Client: The target is the flagellar assembly factor FliW from Natranaerobiales: MKITSPHFGEIEVNEDKIITFPTGLIGFSDCKRYLLLEGEQGTPFWYLQSVEQEDLFFVMIDPTNFFEDYQIEPSSQDLAAIDLKESENAVILTLVTVPEQDIKSATVNLKGPVIINPDRRLGKQIVLHPSDYTTKHPLFNDQGTKARGAV
The starting design is a 90-residue minibinder: MSDEEKGKELIERAKTEDDFVEIALQIVIWRLKANKAKYKLERTSDEEEKREYKEKAELLERLIEEHKEFLKENGYENWGKNYVEKMKNQ

Here is the predicted structure of the unmutated complex.
Amino acid sequence: MKITSPHFGEIEVNEDKIITFPTGLIGFSDCKRYLLLEGEQGTPFWYLQSVEQEDLFFVMIDPTNFFEDYQIEPSSQDLAAIDLKESENAVILTLVTVPEQDIKSATVNLKGPVIINPDRRLGKQIVLHPSDYTTKHPLFNDQGTKARGAV
Amino acid sequence: MSDEEKGKELIERAKTEDDFVEIALQIVIWRLKANKAKYKLERTSDEEEKREYKEKAELLERLIEEHKEFLKENGYENWGKNYVEKMKNQ
């Protein structure tokens, strides 16, 4: 199976690699089947590419690479929705937004992470409640991103 | 500011992890721009536009590779597993 993205060109789709989001992503509930693509070699970015809407994708990061203290406890209901019993078995990724291609204003949705059961290939965007995490956490600020490599 | 000038500024200013993250995200933006230029190059019949798209794609490819090499030289090649393990001394 092949799809053609105006952003990534021709993508070979293996049905075994498709991740199903039964409720889609917030604001995109009609798109439920995605590929998780590794970003440019040597960068920390991932792409969640829709196989149903070829021009739709999301940029994501592993938040533990950027935010040392980021820890979440998905509810038992959210874990059950992706056929998981324990939170340590979930892959956790967060969406990055770059408004108008302005890198310095990029944000990370720490309140609405994507959780994935890698064995069942089921995913869900959850909303953390109650949480001090925000939906538009700055990626770049003097105190927001820890300089772990430079210490 | 041209992409070439932006690339030079990013390397000259790079000191903190935020600066290297900014470079990594800029590489993403350049890859998307380069792919779009290649997509348009294949779909235009105008020879001047073909030249412009080809030159744009080639410039962006060079900037991407230069900045990937810079990240590697500074220990920012494998951001996932290796990067995290370095930071945590695991």
Where does it sit?

Consultant: Its second helix lies across a largely hydrophobic patch that includes FliW's F8, F45, Y47, F57, I103 and F140, with FliW's acidic E40 alongside. Every structure and outcome here is computed, and none is measured.

Client: What does the first step, D18G+L32H, do?

Consultant: The binder's D18 hydrogen-bonds to FliW's T145, and L32 rests against FliW's H7, F8 and F57. The edited design is predicted to bind far more weakly, with no reliable placement. Glycine may loosen the helix, and polar histidine may suit the aromatic patch poorly. The start remains the template.

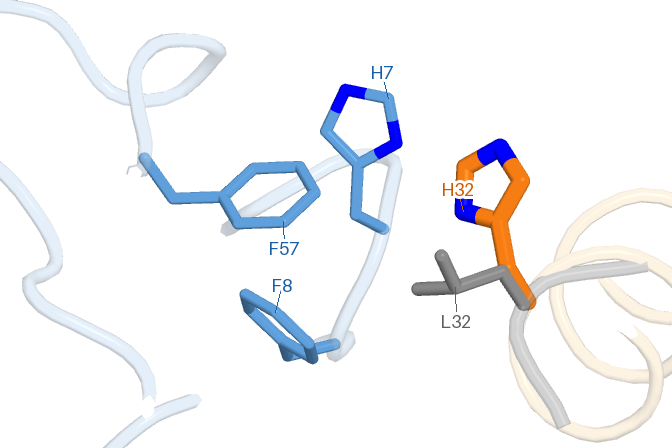
L32H near FliW's H7, F8 and F57, overlaid on the earlier pose, with the old side chain gray, the new one orange and target residues blue. The close-ups each come from a single predicted structure, whose polar contacts are dashed; the text counts only contacts that most of the models share.

Client: And I27K+Y39L?

Consultant: I27 lies against the target's E40 and T43, and Y39 against its P6. The modelled interaction gets weaker. K27 forms a salt bridge with E40, but L39 loses P6 and the binder repositions. The new charge pair apparently cannot repay the lost packing.

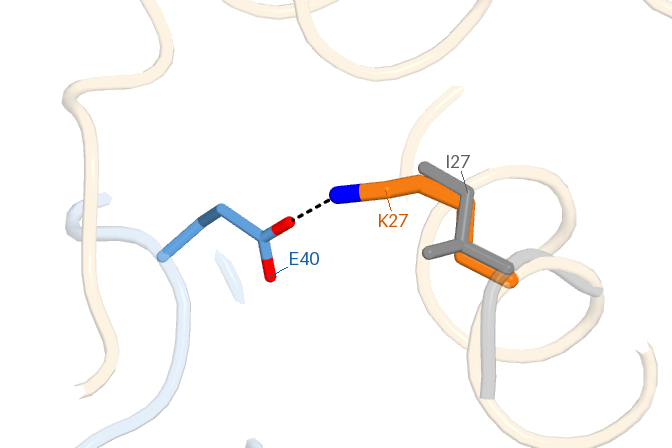
I27K beside FliW's E40.

Client: What about K15V+K68Y?

Consultant: K15 has no lasting contact with FliW, while K68 touches its Q41 and forms a salt bridge with its E40. This is expected to be a weaker binder, and its position is uncertain. Losing the charge pair is a plausible cause, though valine could also disturb the binder's loop.

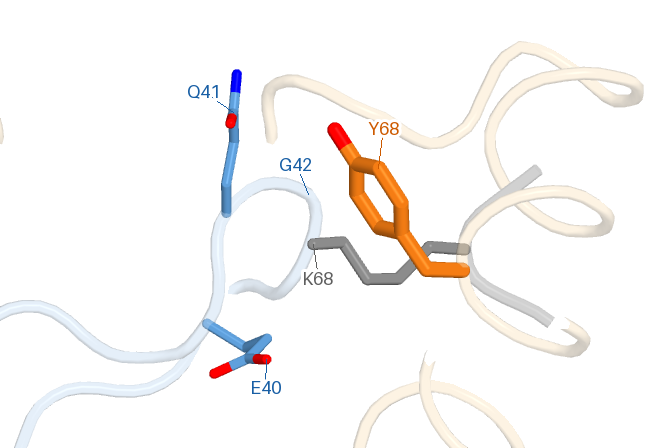
K68Y with FliW's E40, Q41 and G42.

Client: How does L25M+L32V fare?

Consultant: L25 nestles among the target's F45, V98, I103 and F140, while L32 meets its H7, F8 and F57. Predicted binding weakens. M25 gives up F140, and the shorter V32 reaches only H7. Being hydrophobic seems insufficient here without the right shape and reach.

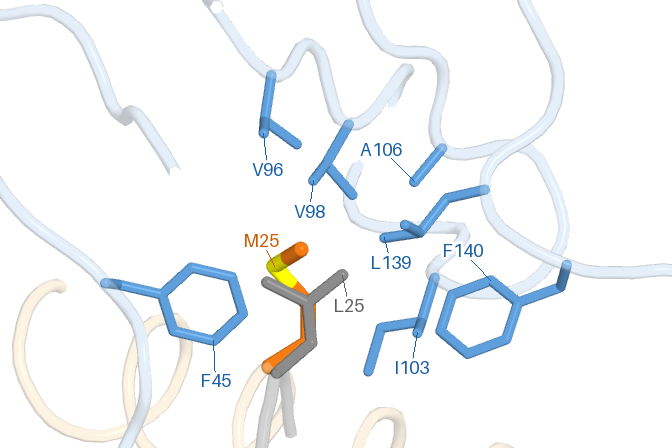
L25M among FliW's F45, V98, I103 and F140.

Client: What happens with M87F?

Consultant: M87, on the binder's fourth helix, makes no consistent contact with the target. The modelled interaction gets stronger. F87 settles against FliW's I19, L36, I116 and P118, and the binder's V84 gains FliW's E38. The rigid ring probably anchors this helix on a second hydrophobic patch. This design becomes the template.

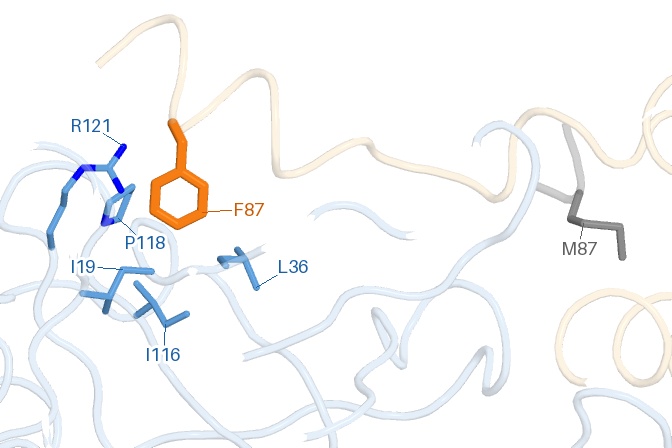
M87F with FliW's I19, L36, I116, P118 and R121.

Client: Next is E22N+K81D.

Consultant: In the template, E22 touches FliW's I103 and F140 and pairs with its K104, while K81 only grazes its N65. The result is probably a weaker binder, though the prediction leaves doubt. N22 retains just F140, and D81 brushes the target's D62 and N65. Lost reach and charge at 22, or an acid near D62, could be responsible. Neither edit is kept.

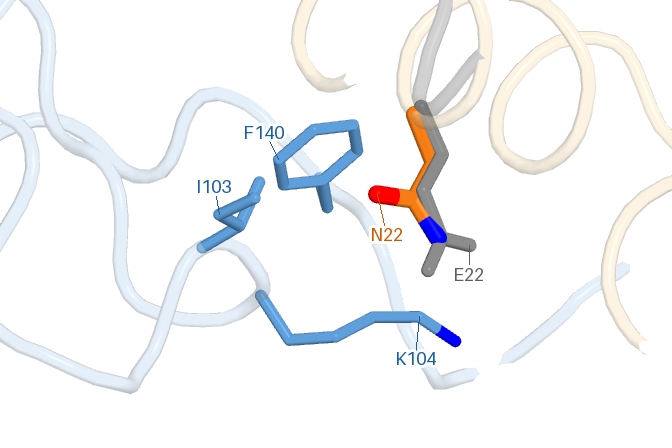
E22N near FliW's I103, K104 and F140.

Client: What comes of N35H+W79T?

Consultant: N35 hydrogen-bonds to the backbone of FliW's H7. W79, in a binder loop, covers the target's T43, P44 and F66 and hydrogen-bonds to G42 and N65. The modelled interaction gets much weaker, and no dependable pose emerges. Threonine cannot cover what tryptophan does, and histidine may miss the backbone bond, so either could contribute.

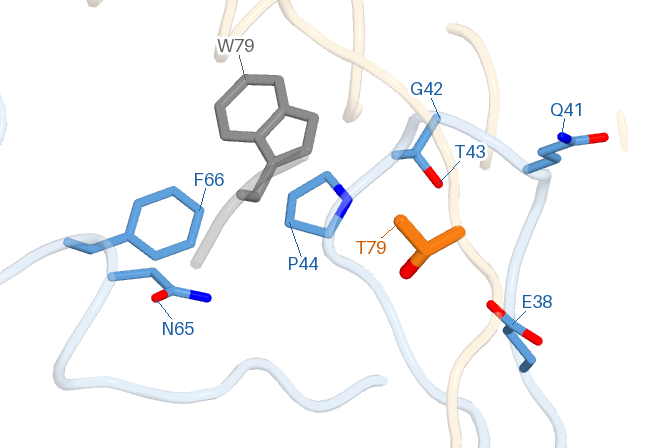
W79T overlaid on the earlier pose, near FliW's G42, T43, P44, N65 and F66.

Client: And R31Y+L32F?

Consultant: R31 forms a salt bridge with FliW's E40, next to L32 on the aromatic patch. The prediction leans toward weaker binding, without certainty. Y31 touches the target's F8 and E40, and F32 adds Y47, but the salt bridge goes, as does the binder's K68 packing against E40. Extra aromatic contact may not make up for that, so the template stands.

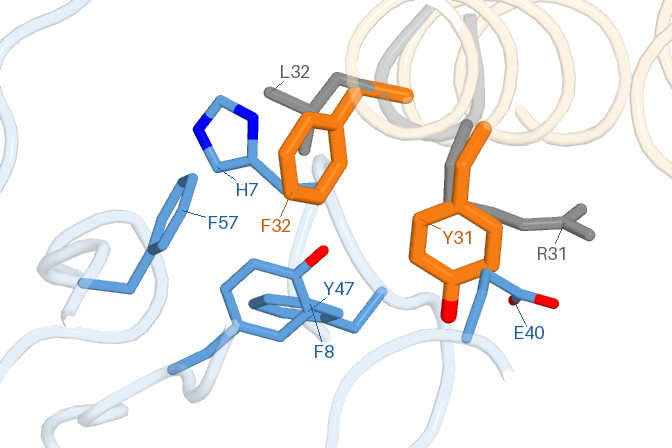
R31Y and L32F with FliW's H7, F8, E40, Y47 and F57.

Client: What does E22M+Y83R do?

Consultant: E22 has its salt bridge to the target's K104, and Y83 lies against the target's W46, D62, V91 and L93. This design is predicted to bind more tightly. M22 still touches K104 and F140. R83 hydrogen-bonds to the backbone of FliW's E88 and A90, while the binder's V84 picks up D62 and L93. Arginine suits exposed backbone carbonyls, and methionine offers nonpolar surface, but their shares cannot be separated. Both enter the template.

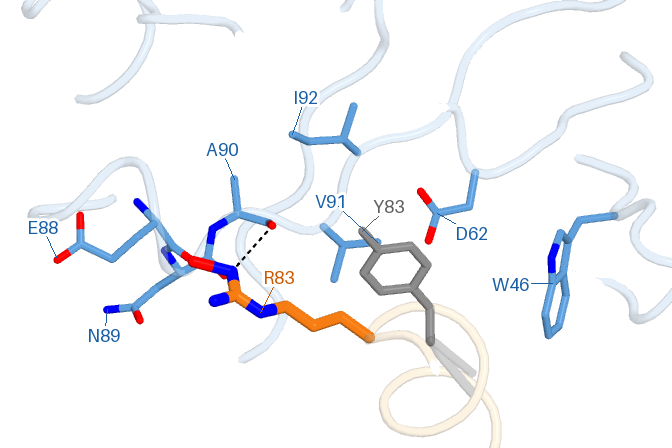
Y83R with FliW's W46, D62, E88, N89, A90 and V91.

Client: How about N35R+L71F?

Consultant: N35 holds the backbone of FliW's H7, and L71 only skims its G42. A much weaker binder is expected. R35 touches P6 instead, F71 meets T43, and the binder sits differently. Both replacements tried at 35 are larger and accompany steep losses, suggesting that asparagine's short hydrogen bond matters, although neither comes alone.

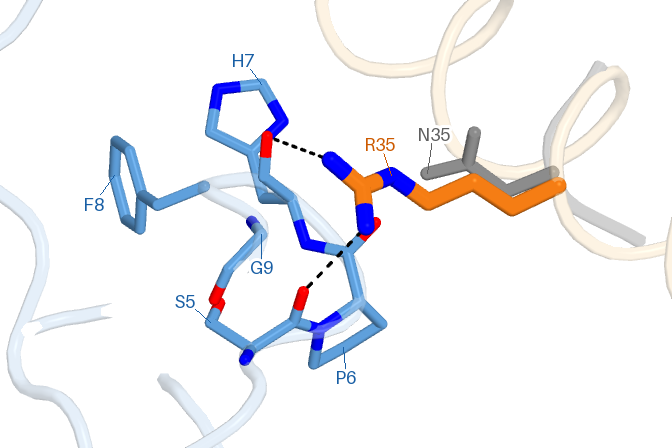
N35R beside FliW's P6, H7 and F8.

Client: And L32Q+F87R?

Consultant: L32 now contacts the target's F8 and F57, and F87 occupies the patch around its I19, L36 and I116. Predicted binding falls sharply. The binder moves, Q32 hydrogen-bonds to FliW's D62 and I92, and R87 finds no stable partner. Putting polar groups at both hydrophobic anchors likely undoes the original arrangement.

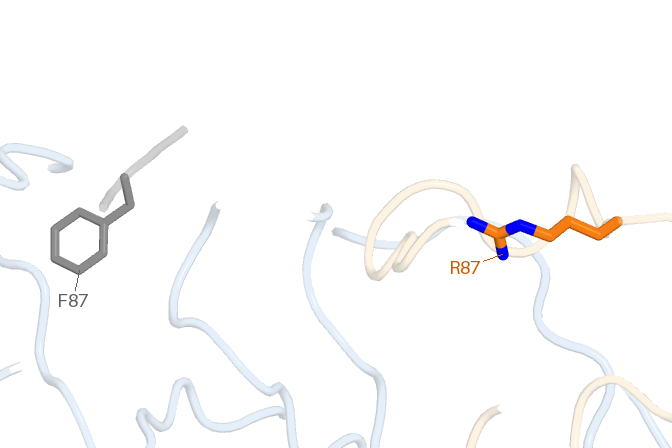
F87R, with no target residue close enough to be drawn.

Client: What about E85P by itself?

Consultant: E85, in the fourth helix, leans on FliW's W46. The modelled interaction gets weaker. P85 only brushes the target's N89, A90 and V91, and the binder rearranges, losing R83's backbone bonds and V84's contact with W46. Proline lacks the amide hydrogen that a helix uses, so it probably distorts this segment.

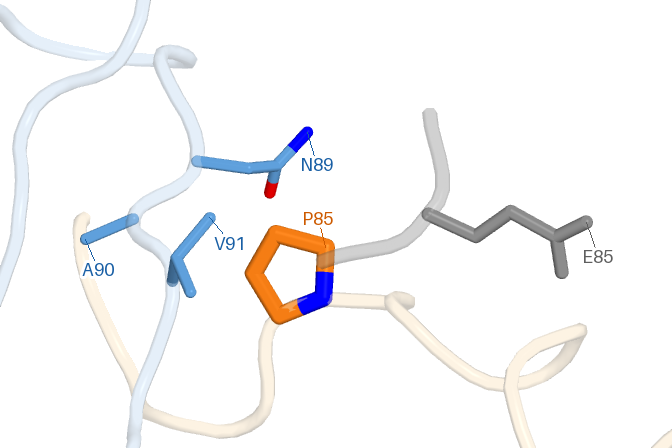
E85P near FliW's N89, A90 and V91.

Client: What follows from M22E+V84Y?

Consultant: M22 touches the target's K104 and F140, and V84 fits against its W46, D62 and L93. The pair is predicted to bind more weakly. E22 restores the salt bridge to K104, but Y84 reaches only V91, and R83 loses its backbone bonds. Tyrosine may be too bulky, though the return of glutamate could also cost something.

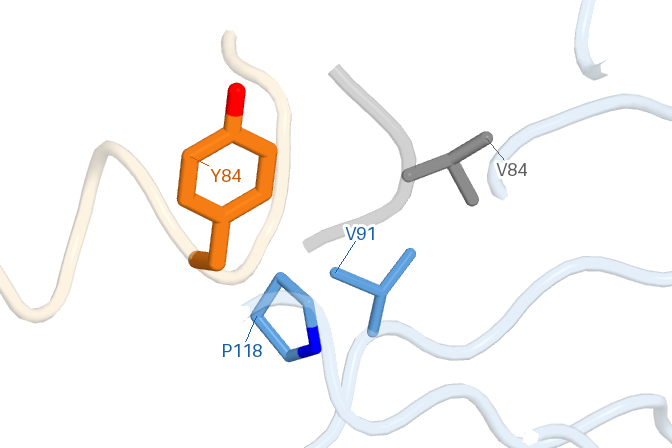
V84Y with FliW's V91 and P118.

Client: And Y76E?

Consultant: Y76, in a binder loop, has only a glancing contact with FliW's G42. The variant is expected to be a weaker binder. E76 has no regular partner, and the binder's I64 and Q90 lose the target's E40 and P118, respectively. The local contacts explain little; perhaps tyrosine supports the binder's own fold.

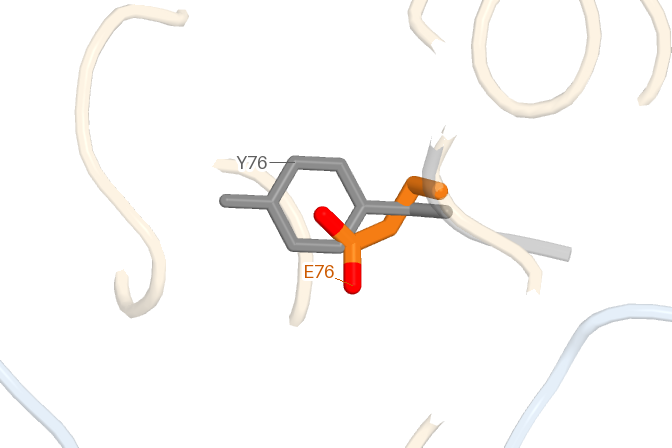
Y76E, with no target residue near enough to be shown.

Client: What does K36V+K88A do?

Consultant: K36 just grazes FliW's P6, and K88 lies against its L36, L37 and W46. The modelled interaction gets stronger. V36 meets the target's H7, A88 keeps W46, and the binder's L32 adds H7 and Y47. Small nonpolar side chains may let both helices seat better than long, charged lysines do, though neither edit is isolated. Both join the template.

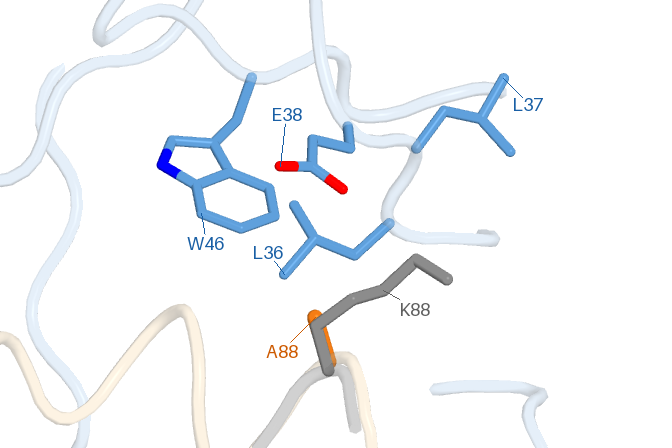
K88A with FliW's L36, L37, E38 and W46.

Client: Which design is best overall?

Consultant: That one, carrying E22M+K36V+Y83R+M87F+K88A. It is predicted to bind far more tightly than the start, with a confidently modelled interface. Its sequence is: MSDEEKGKELIERAKTEDDFVMIALQIVIWRLKANVAKYKLERTSDEEEKREYKEKAELLERLIEEHKEFLKENGYENWGKNRVEKFANQ

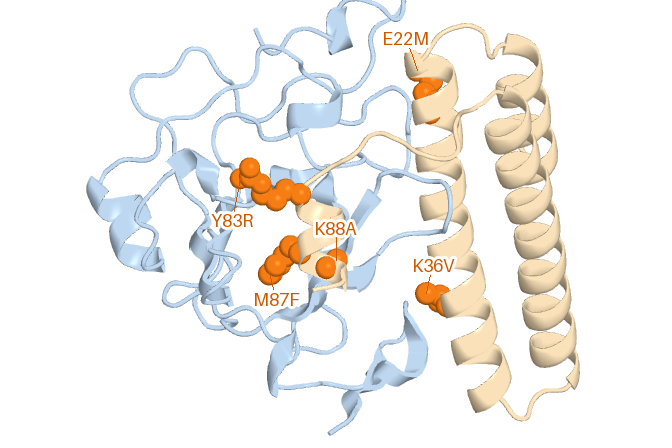
The final complex, with FliW pale blue, the binder pale orange and side chains that differ from the start as orange spheres.

Client: So what does FliW want from a binder?

Consultant: The predictions favor two hydrophobic anchoring regions. On the binder's second helix, leucines at 25 and 32 fit the surface around FliW's F45, I103, F8 and F57, flanked by methionine at 22 and valine at 36. On the fourth helix, phenylalanine at 87 covers FliW's I19, L36 and I116, the clearest gain from a single edit, with small residues at 84 and 88 against its W46.

Around these, the favored design keeps the binder's R31 and K68 paired with FliW's E40, uses N35, W79 and R83 to hydrogen-bond to target backbone, and retains Y76. Many of these preferences rest on paired edits and remain tentative. The predictions argue against polar groups at the anchors, bulk at 35 or 84, proline at 85, and trading away packing merely to gain a salt bridge.